# Changes to a minibinder against a beta-1,4-galactosyltransferase

The target is a beta-1,4-galactosyltransferase from Halobacteria.

Target sequence: MIFGTVGTHDQSFNRLLAGLDELADDYDEIVAQVGHSTYRPEHIQWFDFVSESKINEYYQNASVVVGHAGAGTILTALSYRKPLVLMPRRKQYDEHLDNHQLELTEALRDRDDVFVVANVDDLKGAIDKALAHTPTTSESAGELATYLSANIDQMVD

Starting binder: MKLKSAVALIIIEQALKNLNEKEKSQFGSLVLYYVDEGDADSDEEFYELLNEKLSIIANSSNVSEEMEETASEIKEQIKELKEQLQ

Predicted complex (target, then binder):
Amino acid sequence: MIFGTVGTHDQSFNRLLAGLDELADDYDEIVAQVGHSTYRPEHIQWFDFVSESKINEYYQNASVVVGHAGAGTILTALSYRKPLVLMPRRKQYDEHLDNHQLELTEALRDRDDVFVVANVDDLKGAIDKALAHTPTTSESAGELATYLSANIDQMVD
Amino acid sequence: MKLKSAVALIIIEQALKNLNEKEKSQFGSLVLYYVDEGDADSDEEFYELLNEKLSIIANSSNVSEEMEETASEIKEQIKELKEQLQ
């Protein structure tokens, strides 16, 4: 199962949802959390909101998580050791009030269990790479601290 | 990089390093809401709100010792980060 999620953010992320919906015939099962988004998938299974325990079941049962780059989504997917395809929400598309999700994806890009896409055209390729991913014994805890130290001057701007 | 992005990365790193799966879910629900959905008007307001929530966790009897220690460590790292930006 591929679990797609746009989280519970109040702005729509219809680009990701429409992209997943177009892939319905390429995979055995896609289930998407649409949250507050206005797009309603025509070909994949979807839901808007469920309990926290039910959400965790979707993460646990996923072979790949495909999501927006919300901090909560990232933590949950990596906690269950799931390959994670991330498409960041963009301010220019009215998907978020700022571009902080781009900053999160840039910091995580070098992980072997994270696959960042900017455009829906790259979504299938990223999902296929994530499905083929063999987990390594990666302990990435120190890598984020190193990343932050190397980029401290950019944080003052 | 915005303060909230740097803070999100600190939280993710420390939770992944120190907490089990149930603790990570519980910790995320308590703290990452303010990163993902928060509407603080300034970096200073964001820091104050987040520091308050982390202090509640660090002193709570309703969470695991690992969660208390992780919240305390995150508070210190964010304080150090904020001092470097000043």

All structures and outcomes here are computed predictions rather than measurements.

## K24Q

Lys24, in the binder's second helix, rests against target Ser79. Does K24Q improve the predicted fit at the interface?

No, predicted binding is far worse, and the starting binder remains the working design. The mutant cannot be placed reliably on the target. Glutamine is shorter and uncharged, but the lone contact with Ser79 does not explain so large a drop.

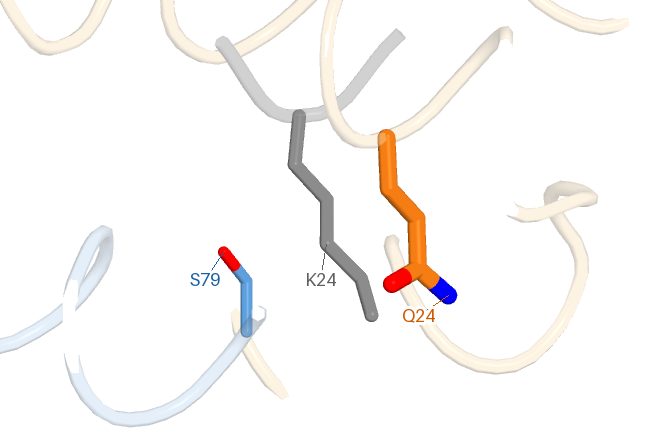
K24Q beside target Ser79, with the old side chain gray, the new one orange and target residues blue. Only one of the repeated predictions is pictured each time, with dashes for its possible hydrogen bonds; the text goes by what most predictions agree on, which may be fewer bonds.

## I12K

Ile12, in the binder's first helix, sits against target Ala71 and Ile74. How does I12K fare against the working design in the predictions?

It fares far worse and is dropped. No dependable binding arrangement emerges, probably because a charged amine is costly to bury against these nonpolar residues.

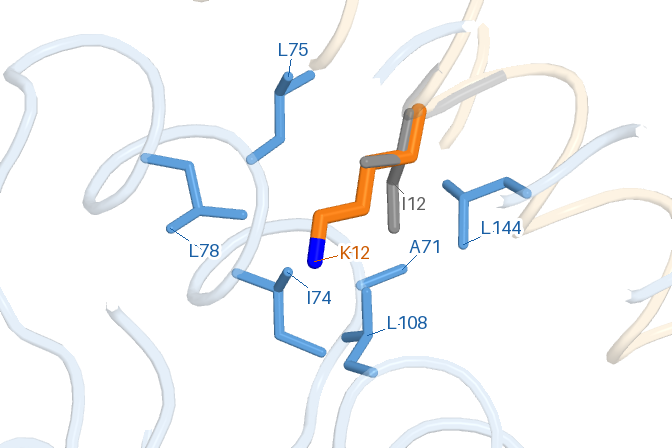
I12K, overlaid on the earlier design's pose, near target Ala71, Ile74, Leu75 and Leu78.

## I12T

Threonine now replaces the same isoleucine facing target Ala71 and Ile74. Does I12T improve or worsen predicted binding?

It worsens it greatly, again leaving the binder's placement uncertain. Threonine keeps isoleucine's branching but is smaller and carries a hydroxyl. Together with the lysine result, this suggests that the site needs a substantial nonpolar side chain, and Ile12 stays.

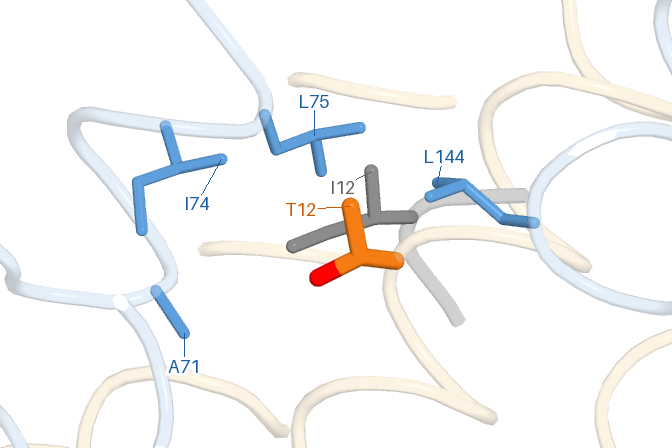
I12T near target Ala71, Ile74, Leu75 and Leu144.

## S5K/E21F

Binder Ser5, in the first helix, hydrogen-bonds to target Glu103, while Glu21, in the second, lies against target Tyr80. Does S5K/E21F make a better modelled match to the target?

No, it is predicted to be far worse, with no trustworthy pose, and is set aside. Lysine near a glutamate and phenylalanine near a tyrosine both sound plausible, but either larger side chain may fit poorly. This mutant cannot separate their effects.

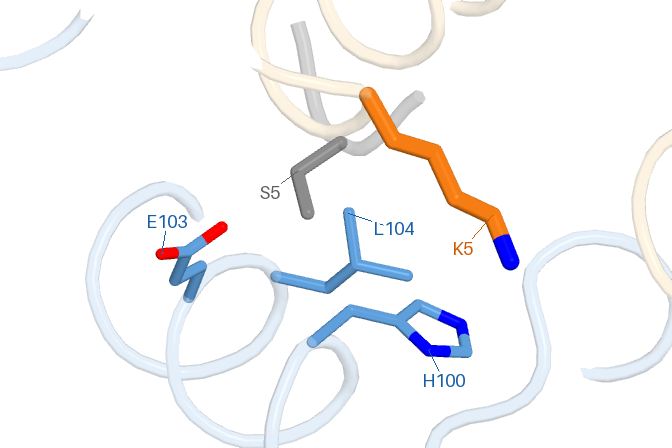
S5K, overlaid on the earlier design's pose, near target His100, Glu103 and Leu104.

## K2S/D41E/L81A

Lys2, in the binder's opening loop, touches target Asp98 and hydrogen-bonds through its backbone to Glu103. Binder Asp41, in another loop, has no lasting target contact, and Leu81, in the fourth helix, meets target Ile152 and Met155. How is K2S/D41E/L81A expected to compare with the working design?

It fares better in the prediction and becomes the working design. Ser2 keeps the backbone bond to Glu103 and adds a side-chain one. Glu41 still has no regular partner, and Ala81 only grazes Ile152.

Elsewhere, binder Ser5, Asp36 and Glu37 gain hydrogen bonds to target His100, His96 and His9, respectively. Binder Met1 loses contact with Glu103 and Gln154, and Glu13 loses its bond to Gly142. Tighter anchoring around Glu103 may outweigh these losses, though no single change can take the credit.

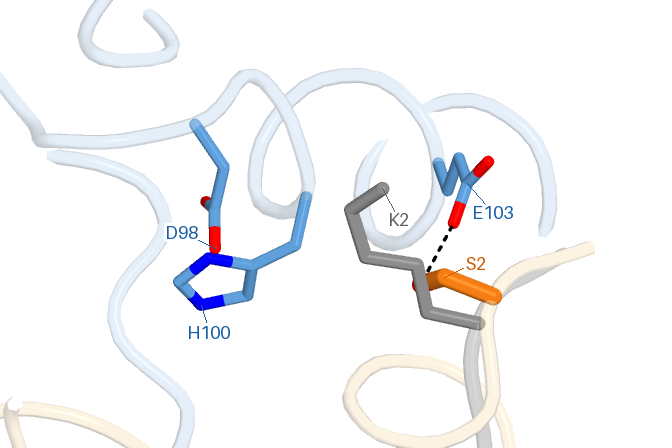
K2S near target Asp98, His100 and Glu103.

## A8I/L9Y/E37H

In the binder's first helix, Ala8 touches target Leu104, and Leu9 nestles against Leu104, Ala107 and Leu148. Binder Glu37, in the second helix, hydrogen-bonds to target His9. Will A8I/L9Y/E37H strengthen or weaken modelled binding?

It weakens it sharply and is discarded. No convincing complex is found. Two larger neighboring side chains may crowd the surface around Leu104, and histidine may not reproduce glutamate's bonds, but the cause is unresolved.

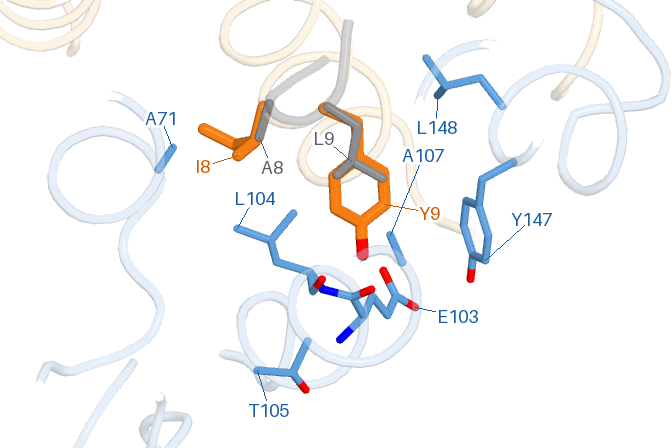
L9Y and A8I, overlaid on the earlier design's pose, near target Glu103, Leu104, Ala107 and Leu148.

## L9F

Here only binder Leu9 changes, where it meets target Leu104, Ala107 and Leu148. Does L9F improve predicted complementarity?

No, computed binding worsens, so leucine stays. Phe9 retains only the contact with Ala107. Both side chains are hydrophobic, so shape is the likely issue: a flat, rigid ring may settle less well between the target's leucines.

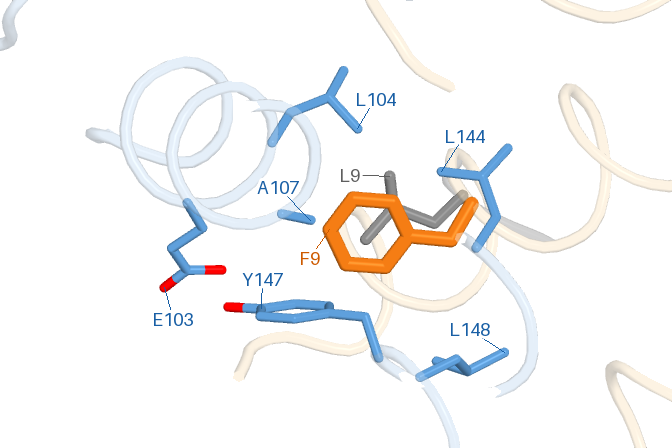
L9F near target Leu104, Ala107, Leu144 and Leu148.

## S25L

Ser25, in the binder's second helix, hydrogen-bonds to target Glu52. How does S25L compare with the working design when modelled?

It fares better and is carried forward. Leu25 gives up the hydrogen bond and instead lies against target Thr76 and Tyr80. Covering a methyl group and an aromatic ring is probably worth more than a polar bond that water can replace.

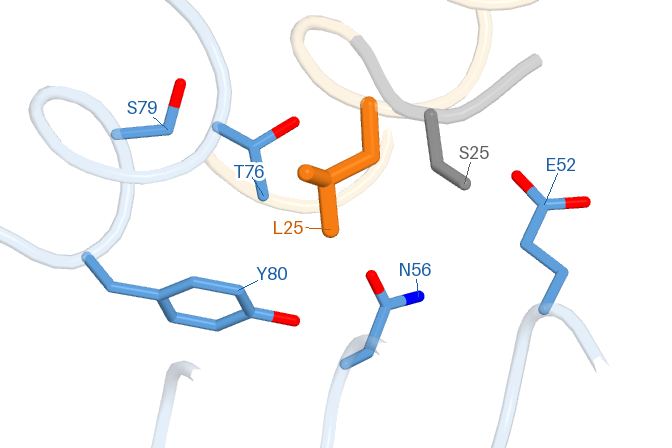
S25L near target Glu52, Thr76, Ser79 and Tyr80.

## L9V/D36N

Binder Leu9 now contacts target Leu104, Ala107 and Leu108. Asp36, in the binder's second helix, sits against target Gly70 and Ala71, accepts hydrogen bonds from the backbone of Ala71 and Gly72, and makes a backbone bond to His96. Is L9V/D36N predicted to help or hurt binding?

It hurts badly, yielding no reliable pose, and neither change is kept. Valine may be too short for the hydrophobic patch. Asparagine removes a negative charge well suited to the backbone NH groups at the start of a target helix. Either could be responsible.

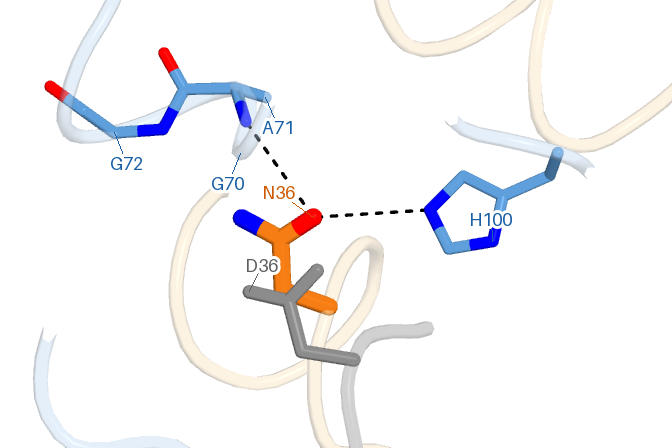
D36N near target Gly70, Ala71, Gly72 and His100.

## A15S/E21P

Ala15, in the binder's first helix, touches target Leu75, and binder Glu21 touches target Tyr80. Does A15S/E21P improve the computed fit?

No, predicted binding worsens, and the working design stands. Ser15 still meets Leu75, but Pro21 has no consistent target contact. The cost could come from losing Tyr80, from placing a hydroxyl against leucine, or from both.

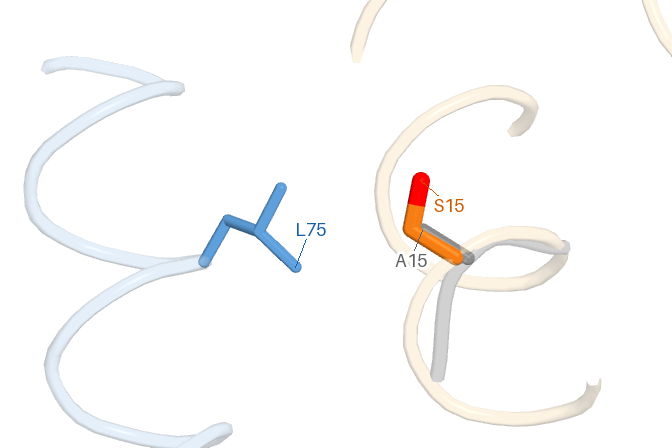
A15S beside target Leu75.

## L9S/E21K

Binder Leu9 covers target Leu104, Ala107 and Leu108, while Glu21 borders target Tyr80. What do the predictions make of L9S/E21K relative to the working design?

It fares far worse and is rejected, with no well-defined placement on the target. Small, polar serine probably leaves the hydrophobic patch uncovered, although the charge reversal at position 21 may also contribute.

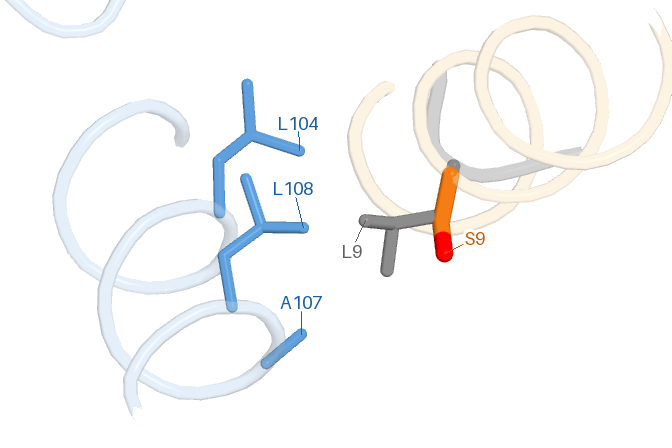
L9S, overlaid on the earlier design's pose, near target Leu104, Ala107 and Leu108.

## E21W

Binder Glu21, against target Tyr80, now changes alone. Does E21W raise or lower predicted binding?

It lowers it greatly, so glutamate stays. Trp21 still touches Tyr80, so the contacts offer no clear explanation. Every mutant that replaces Glu21 has lost ground, but only this one isolates the position.

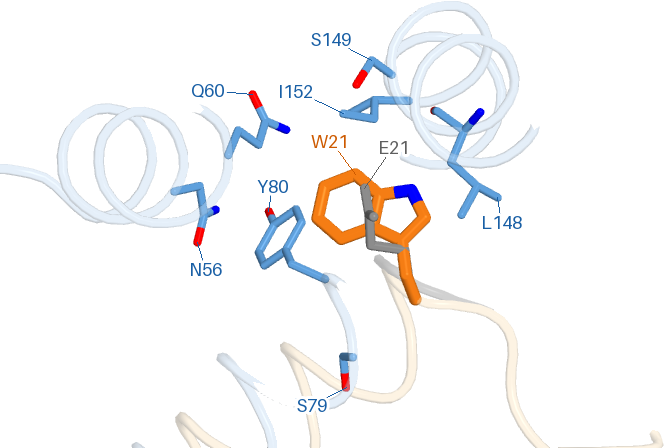
E21W with target residues including Asn56, Gln60, Ser79 and Tyr80.

## S29R/L32Y

In the binder's second helix, Ser29 now only brushes target Glu52, while Leu32 lies against target Ala71, Gly72 and Leu75. Does S29R/L32Y complement the target better in the model?

Yes, predicted binding improves, and this mutant becomes the working design. Arg29 forms a salt bridge with Glu52, and Tyr32 trades leucine's contacts for a hydrogen bond to target Thr8. Binder Val31 and Val35 now meet Ala71, and Glu37 gains a bond to Thr8 while losing its side-chain bond and packing with His9.

The longer side chains probably reach polar partners while the valines take over covering Ala71. The two changes are not tested separately.

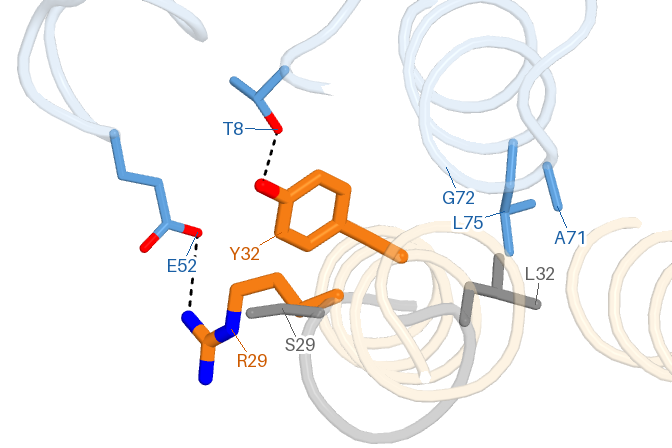
S29R and L32Y near target Thr8, Glu52, Ala71, Gly72 and Leu75.

## K24Q

Binder Lys24 still rests against target Ser79. How is K24Q predicted to fare against the present working design?

It fares about equally, and lysine is retained. Gln24 keeps the contact with Ser79. Since this change was very costly in the starting binder, its effect seems to depend on context. Contacts acquired since then may hold the binder well enough to tolerate it.

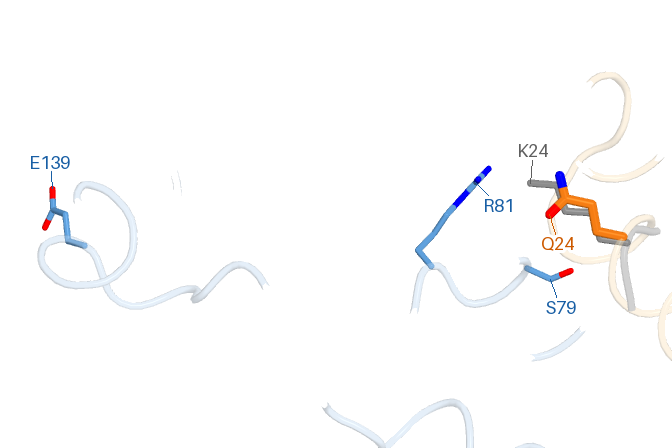
K24Q near target Ser79, Arg81 and Glu139.

## S5Y

Binder Ser5 hydrogen-bonds to target Glu103 and to the backbone of His100. Does S5Y improve or worsen computed binding?

It worsens it greatly and is dropped. Tyr5 touches Glu103 but makes neither hydrogen bond. Binder Ser2 also loses its backbone bond to Glu103, and Lys4 loses both its salt bridge with Asp98 and its contact with His100. A bulky residue probably pushes this end of the binder away, which would also fit the mutant containing S5K.

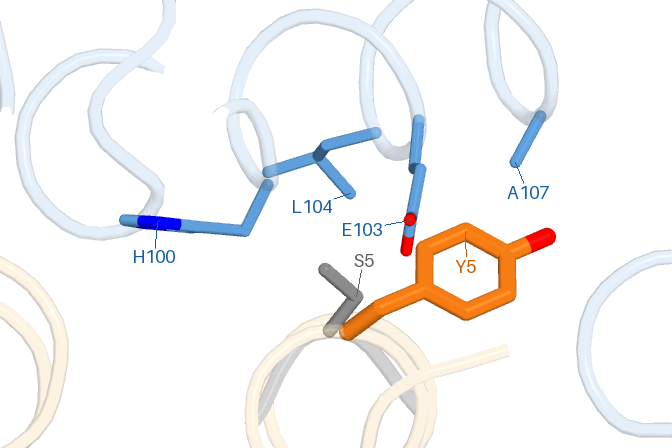
S5Y near target His100, Glu103, Leu104 and Ala107.

## What this target wants from a binder

The best design carries K2S/S25L/S29R/L32Y/D41E/L81A. It is predicted to bind far better than the starting binder, with a confidently modelled interface.

Final binder: MSLKSAVALIIIEQALKNLNEKEKLQFGRLVYYYVDEGDAESDEEFYELLNEKLSIIANSSNVSEEMEETASEIKEQIKEAKEQLQ

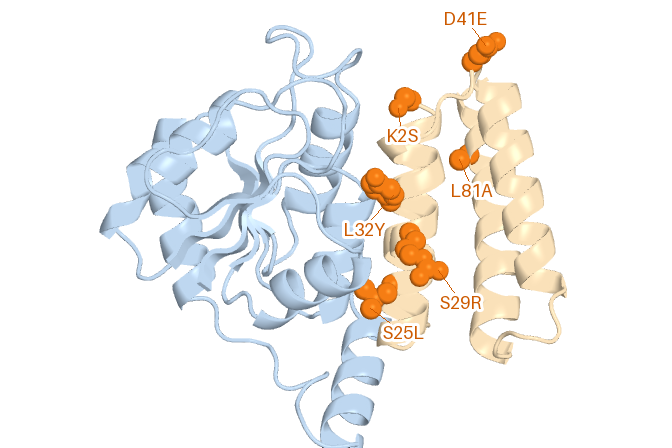
The final complex, with the target pale blue, the binder pale orange and side chains that differ from the start as orange spheres.

The predictions favor an aliphatic core: binder Leu9 against target Leu104, Ala107 and Leu108, Ile12 against Ala71 and Ile74, and Leu25 against Thr76, Ser79 and Tyr80. Binder Ala15 and Leu16 cover Leu75, and Val31 and Val35 cover Ala71, though these four are not tested individually.

Around that core, the favored design has small hydrogen-bonding serines at positions 2 and 5 for target Glu103, and positive charges at 4 and 29 for Asp98 and Glu52. Binder Asp36 meets the backbone of Ala71 and Gly72, while Tyr32 and Glu37 bond to Thr8. Apart from Ser5, support for these comes from combined changes or modelled contacts alone.

The predictions argue against bulk at position 5, an aromatic ring at 9, polar or charged side chains at 12, and tryptophan in place of Glu21. Shrinking Leu9 also looks unfavorable, though it is tried only alongside other changes. Position 24 tolerates glutamine in the improved design but not in the starting one, so lysine is the safer choice.